# A helical minibinder against an excinuclease ATPase subunit

Target, the excinuclease ATPase subunit from Campylobacterales (possibly one domain of it): MKKLVLAIFIAFGFTNLSAKDKILYLPISDVLNSKEAKEALDPNIKLSFGSGTKANIIAKNLQANKKTNSVNKSDEEACKWVLLSALKTFQDRAVKEGGTKVVNLTGYFKKQPYDSKDKFQCAVGSIMAGVTLRGDIAK

Starting design, a 90-residue minibinder: DEEAFLMDQELFADFNEDIVDLVRKIVEEGIFDEDVRYQVEDKISDIKNFMKILKEGAEKATGERKEFRWEQYDILSGALKFFEEALKNN

This is the structural model for those sequences.
């Protein structure tokens, strides 16, 4: 177990190329207002992006780190689905914890916070797109 | 393209780091409460999905990209076995 943990960290190494142009900043509202959101998301669990929401927090600092296949899809389509997957993970957790809200949803790709009320980050590779969110469950 | 391949590497580095943190919590801290169980179940689901994607991508790729996809597949296969055994034993 320790060997696996250490090997994973060492294998990541640094490269001299940057992939910053592969991080998209997309409107949250385009996803939340979509037909797919209406079908996939639980309407009884409220979602609030951005830090600073006052709420009765019952579980803190949860994370969803979701990826999806980006082959044969536009970047925006892949990113829509992977955001929905991450949000559904939070909603399912809210139900399990007895909460009614997910609040303080913020990006956390590579442990770097992205705090926005209107945009989300989506990283797009050659075969995958990914969204990493942190958030809290509230009543 | 090369930036997209680098992004794949960054995406899996990010995901692997979360796996490591969860494994450390289970093994080194000895914690397997309801929160850890939920995270393990979530990771198993994601790992299975990513292994499918990696295999399909590796079968179509050549060279360095093929090698990376199979290496990552093997890492996730080990993690999957660990997490499935953890659920069984707790």
């Amino acid at each position: 177990m320790k060997k696996l943990v250490l090997a994973i960290f060492i294998a990541f190494g640094f490269t001299n190329l940057s992939a910053k142009d592969k991080i998209l900043y997309l409107p949250i509202s385009d996803v939340l207002n979509s037909k797919e959101a209406k079908e996939a998301l639980d309407p009884n669990i409220k979602l609030s992006f951005g830090s600073g929401t006052k709420a009765n927090i019952i579980a803190k600092n949860l994370q969803a780190n979701k990826k999806t296949n980006s082959v044969n899809k536009s970047d925006e389509e892949a990113c829509k689905w992977v955001l929905l997957s991450a949000l559904k993970t939070f909603q399912d957790r809210a139900v399990k914890e007895g909460g009614t809200k997910v609040v303080n949803l913020t990006g956390y790709f590579k442990k770097q916070p992205y705090d926005s009320k209107d945009k989300f980050q989506c990283a797009v590779g050659s075969i995958m797109a990914g969204v990493t969110l942190r958030g809290d469950i509230a009543k | 393209d090369e930036e997209a391949f680098l992004m794949d590497q960054e995406l899996f580095a990010d995901f692997n780091e979360d796996i490591v943190d969860l494994v450390r919590k289970i093994v080194e801290e000895g914690i397997f409460d309801e929160d850890v169980r939920y995270q393990v179940e979530d990771k198993i689901s994601d790992i299975k999905n990513f292994m499918k994607i990696l295999k399909e991508g590796a079968e179509k790729a050549t060279g360095e990209r093929k090698e990376f996809r199979w290496e990552q597949y093997d890492i996730l296969s080990g993690a999957l076995k660990f997490f499935e055994e953890a659920l069984k034993n707790n």

The site combined a hydrophobic patch, formed by target F109, A123 and M128, with the adjoining G125–S126–I127 turn and a rim of lysines. Binder helix 1 lay across it, placing M7 and L11 on the patch, D8 at the turn, and E10, D14 and D21 against target K110, K67 and K111, respectively. Helix 2 reached target K66 and R93.

Every structure here was computed, and each effect on binding came from a calculated assessment of the interface rather than from an experiment. Each mutant was compared with the baseline, the best design up to that point.

## Helix 1 on the patch and turn

The first mutant combined A4Q and D8V, and its predicted affinity fell sharply. Binder A4 had shared a backbone hydrogen bond with target S126, while binder D8 had bonded to both the backbone and side chain of that serine. The mutant could not be placed reliably, so its contacts were unknown. Valine's inability to accept side-chain hydrogen bonds offered one plausible explanation.

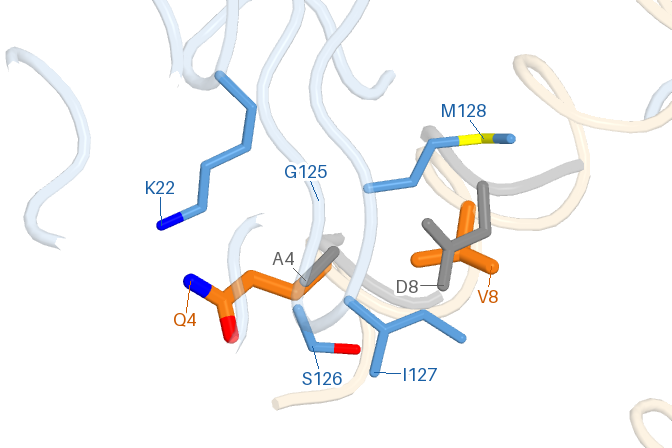
D8V and A4Q are shown near target K22, G125 and S126, with old side chains in gray, new ones in orange and target residues in blue. Only one of the repeated predictions is pictured each time, with dashes for its possible hydrogen bonds; the description keeps to bonds found in a majority of the models.

With E2V and M7Y, the design was far less likely to bind, by the model. Position 2 made no lasting contact in either form. M7 had nestled among target A19, K22, I23, F109 and A123–G125, whereas tyrosine lay against K20 and K22 and bonded to the K20 backbone. The binder shifted, suggesting that the rigid ring could not follow methionine into its pocket.

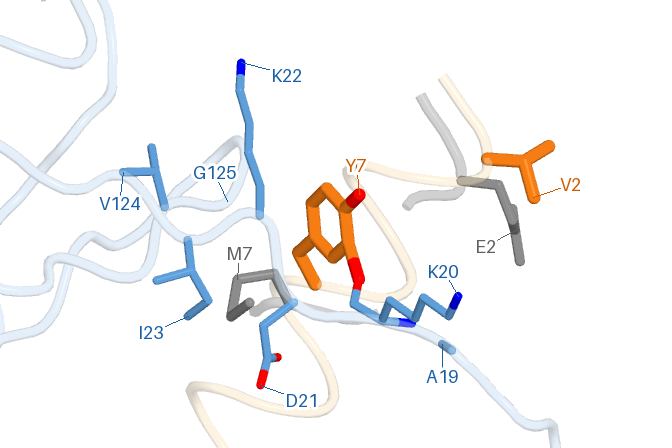
M7Y and E2V are shown with target A19–I23, V124 and G125.

L11Y with D21G also brought a large fall in predicted affinity. Tyrosine kept leucine's contacts with target K67, F109 and A123 but exchanged M128 for G130, and binder D14 lost its hydrogen bonds to target N65 and T132. Glycine gave up the salt bridge to target K111, although binder D14 and D18 took over that pairing. Crowding at position 11 was a possible cause.

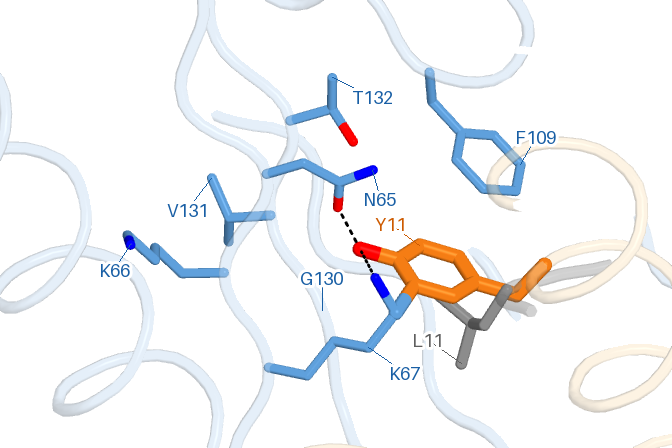
L11Y is shown among target N65, K67, F109, G130 and T132.

## The flanks of the site

Y38F and Q39E, on helix 2, left predicted affinity about level, and the baseline stayed. Y38 had rested against target R93 and K96; phenylalanine made no sustained contact, nor did either residue at position 39. This outlying packing therefore appeared dispensable.

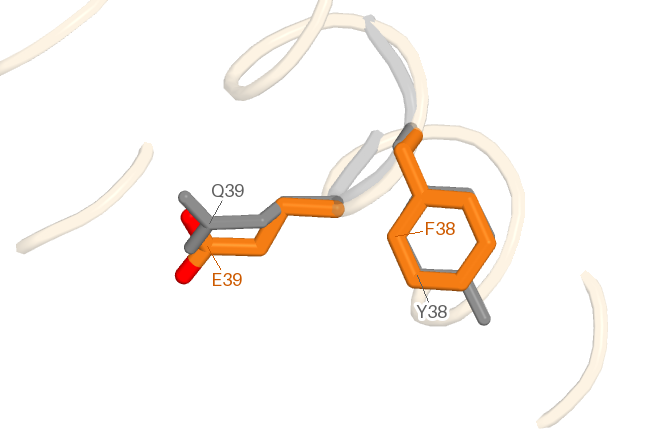
Y38F and Q39E are shown with the old binder laid onto the new pose.

The mutant carrying L6E and D35E was more likely to bind, by the model, and became the baseline. L6 had leaned on target L17, while glutamate only grazed L17–A19. D35 had paired with target R93 close to the like-charged E97; the longer glutamate reached K96 instead. Binder D8 also gained a backbone partner in target M128. Better charge matching with a lysine-rich surface may have helped, but neither edit was tested alone.

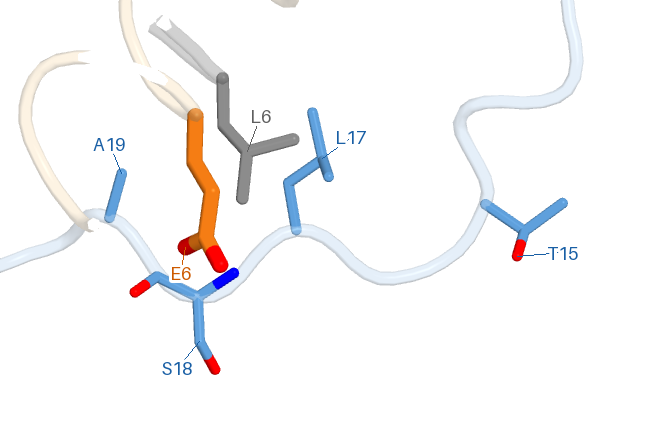
L6E is shown beside target T15, L17, S18 and A19.

## The N-terminal half of helix 1

Predicted affinity fell when A4L and E6K were made on this baseline. Leucine pressed against target K22, G125 and S126, which alanine had only brushed, and lysine kept just a glancing contact with target A19. The contacts did not explain the decline, though a positive charge may have suited this basic surface poorly.

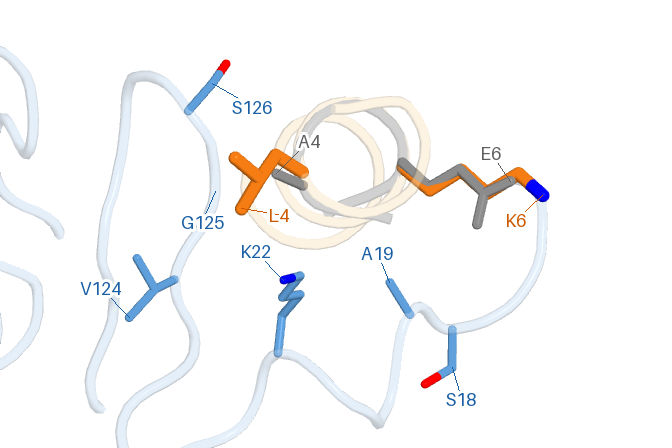
A4L and E6K are shown with target A19, K22, G125 and S126.

M7W and R69Y made binding far less likely, by the model. Tryptophan still reached target F109 and A123 and bonded to the A19 backbone, but lacked methionine's packing on V124 and G125. Binder D8 lost its bond to target M128. On helix 3, tyrosine retained arginine's contact with target I127 and added a hydrogen bond to S126, leaving the bulky indole as the likelier cause.

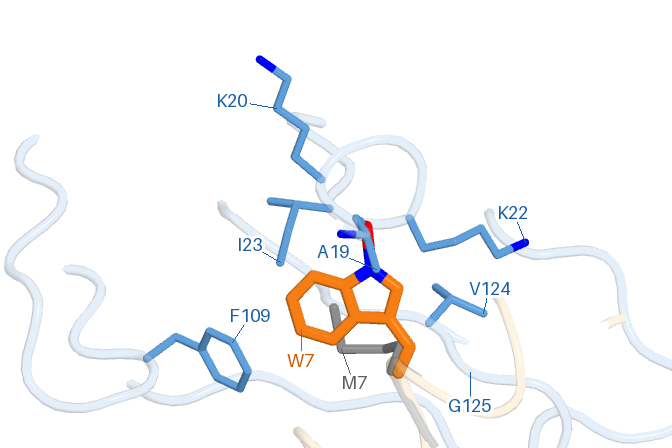
M7W is shown among target A19, K22, I23, F109 and V124.

Pairing E10F with L11Q lowered predicted affinity steeply. Phenylalanine lay against target A19, F109 and K110 but could not replace glutamate's salt bridge to K110. Glutamine bonded to the target A123 backbone, yet of leucine's packing partners it kept only F109. The lost ion pair and the thinner hydrophobic cover could both have contributed.

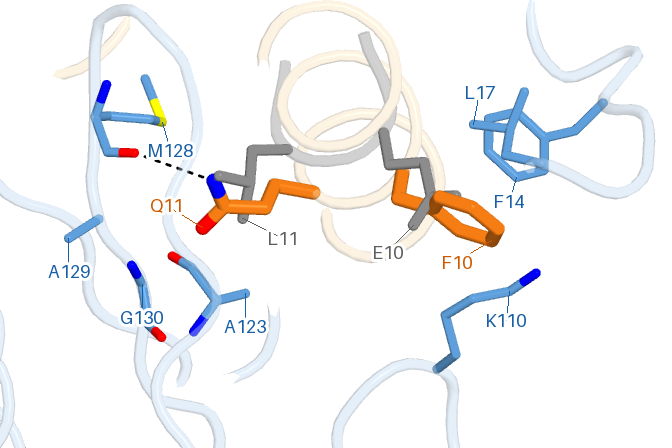
L11Q and E10F are shown with target L17, K110, A123 and M128.

The M7L and D8R mutant was much less likely to bind, by the model. The binder moved, and leucine touched target K20 in place of the methionine pocket. Arginine rested on target S126 without aspartate's hydrogen bonds to the S126–M128 backbone. Backbone amides can cradle a carboxylate, so a long, positive donor was probably a poor substitute.

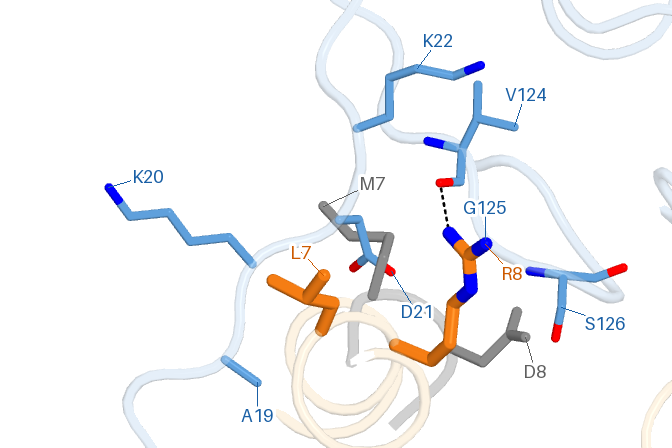
D8R and M7L are shown near target K20, K22, G125 and S126.

For A4Y with D8M, predicted affinity dropped far below the baseline. Tyrosine made richer contacts than alanine, including hydrogen bonds to target D75 and S126. Methionine stayed against target S126 and I127 but lost all of aspartate's hydrogen bonding. The additions at position 4 apparently could not make up for that network.

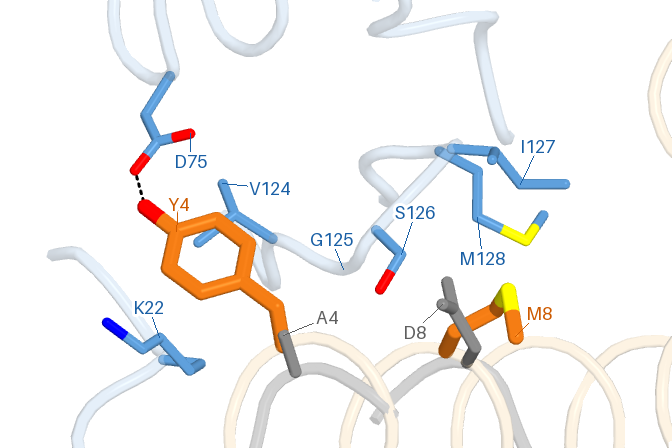
D8M and A4Y are shown with target K22, D75 and G125–M128.

E3Y and A4T together reduced predicted affinity. E3 had touched target K22 and the like-charged target D21, whereas tyrosine found no stable partner. Threonine settled against target G125 and S126, and binder M7 lost contact with target A19. A looser hold near K22 was possible, but the contacts gave no clear cause.

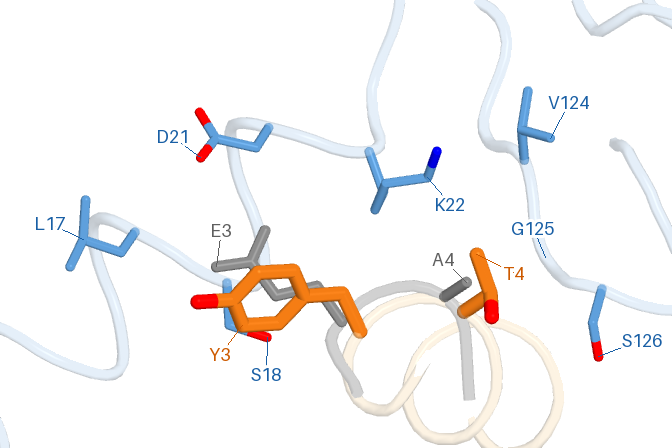
A4T and E3Y are shown near target D21, K22, G125 and S126.

## The margins of helix 1

With A4H and D18L, the design was about as likely to bind as the baseline, by the model, and neither edit was kept. Histidine bonded to target D75 and fitted against G125 and S126, while leucine packed against target N65, which aspartate had only skimmed. Position 4 could thus hold a larger residue, at least in this pairing.

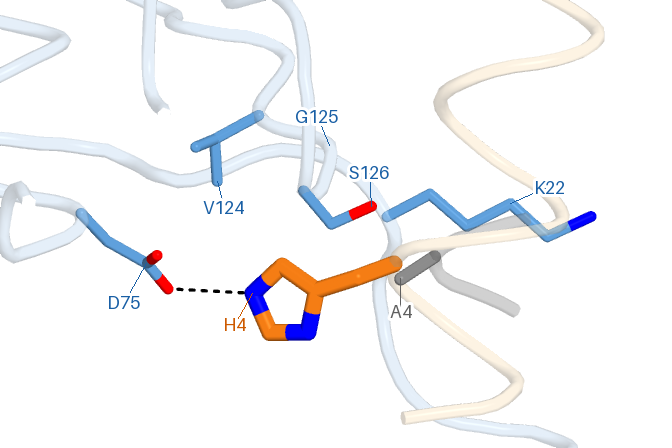
A4H is shown with target K22, D75 and V124–S126.

Predicted affinity rose with F12L and I19V, and both were carried into the baseline. F12 had touched target I127 and M128; leucine kept only M128, and valine gave up isoleucine's contact with target F9. Binder A4 regained its backbone bond to target S126, while binder D14 lost its salt bridge to target K67 and bonded to the K110 backbone. The smaller side chains may have let the helix seat more comfortably.

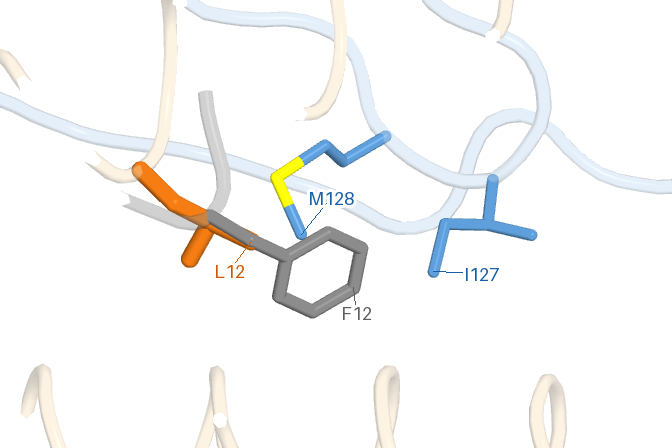
F12L is shown beside target I127 and M128.

## The binder's acidic contacts

E3A with D42E produced no appreciable change in predicted affinity, so the baseline stood. Alanine kept the contact with target K22, added S18 and removed a negative charge near target D21. Glutamate preserved aspartate's salt bridge to target K66, suggesting that either acid could serve there.

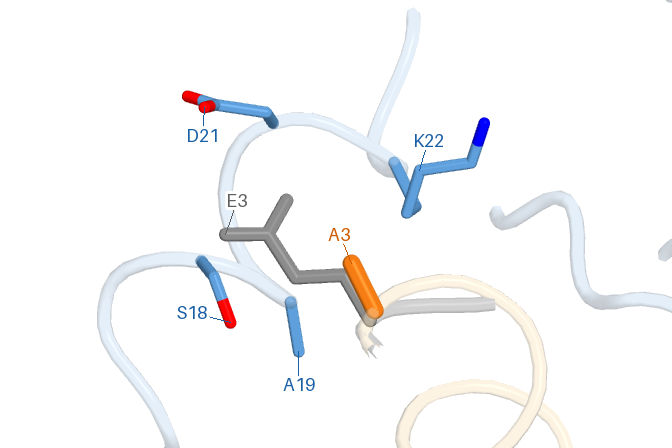
E3A is shown near target S18, A19, D21 and K22.

D1F and D8N left the design far less likely to bind, by the model. Position 1 lost only a faint contact with target K22. Asparagine still bonded to target S126 but not to the I127 backbone, and the binder shifted. Because asparagine is nearly the same size as aspartate, the result pointed to a need for the carboxylate itself.

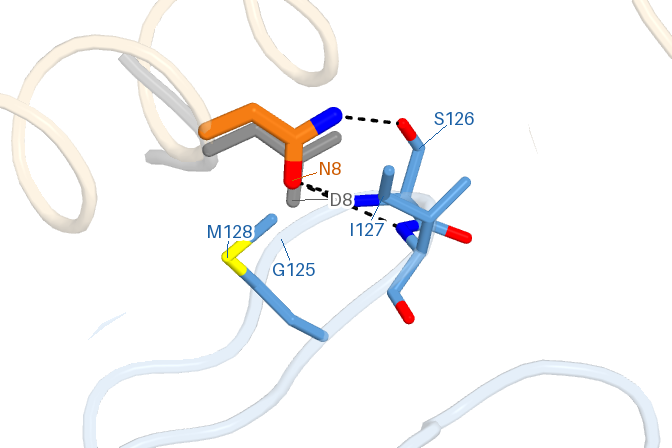
D8N is shown at target G125, S126, I127 and M128.

The charge reversals E3R and E10R lowered predicted affinity. Position 3 moved from target K22 to K20. Binder R10 paired with target D21 and touched F109, abandoning glutamate's salt bridge to K110 and its bond to the A19 backbone. Binder M7 also lost target A19 and I23, so the new ion pair seemed insufficient compensation.

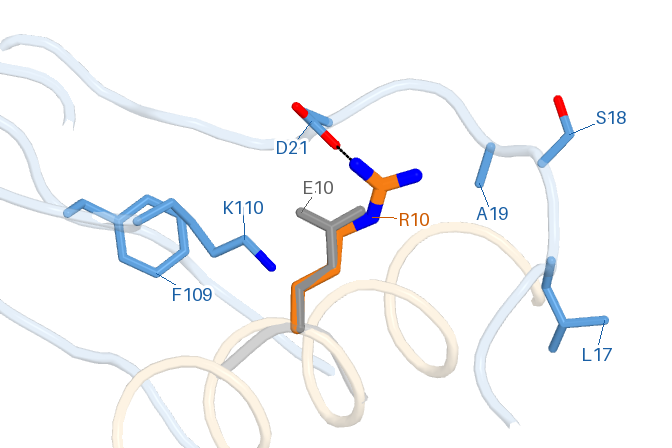
E10R is shown with target A19, D21, F109 and K110.

## The interface as a whole

The best design overall carried L6E, F12L, I19V and D35E, and its predicted affinity was far above that of the start. In its confidently modelled interface, binder E35 paired with target R93 near E97, so the K96 bridge seen earlier was not a fixed feature.

Final sequence: DEEAFEMDQELLADFNEDVVDLVRKIVEEGIFDEEVRYQVEDKISDIKNFMKILKEGAEKATGERKEFRWEQYDILSGALKFFEEALKNN

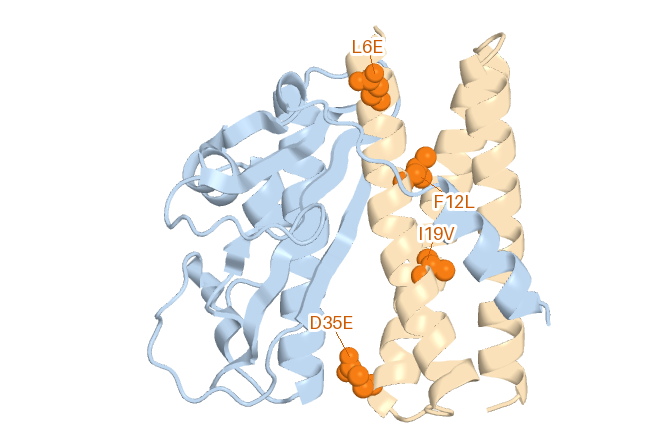
The final complex is shown with the target in pale blue, the binder in pale orange and the side chains that differ from the start as orange spheres.

The predictions favored an interface built on binder helix 1: a flexible methionine at position 7 in the pocket by target F109 and V124, an aspartate at 8 bonded to the S126–I127 turn, and a leucine at 11 over the hydrophobic patch. Every mutant that altered one of these fared far worse, although each carried a second edit. Around this core, the favored design set acids against the target's lysines, with binder E10 at K110, binder D18 and D21 at K111, and binder D42 and D46 at K66.

The model also preferred glutamates at binder positions 6 and 35, and smaller aliphatic residues at 12 and 19, each as a pair. Positions 3, 4, 18, 38 and 42 tolerated some substitutions. The predictions argued against aromatic rings at 7 or 11, leucine at 7, glutamine at 11, any of the tested replacements for aspartate at 8, and exchanging helix 1's acids for positive side chains.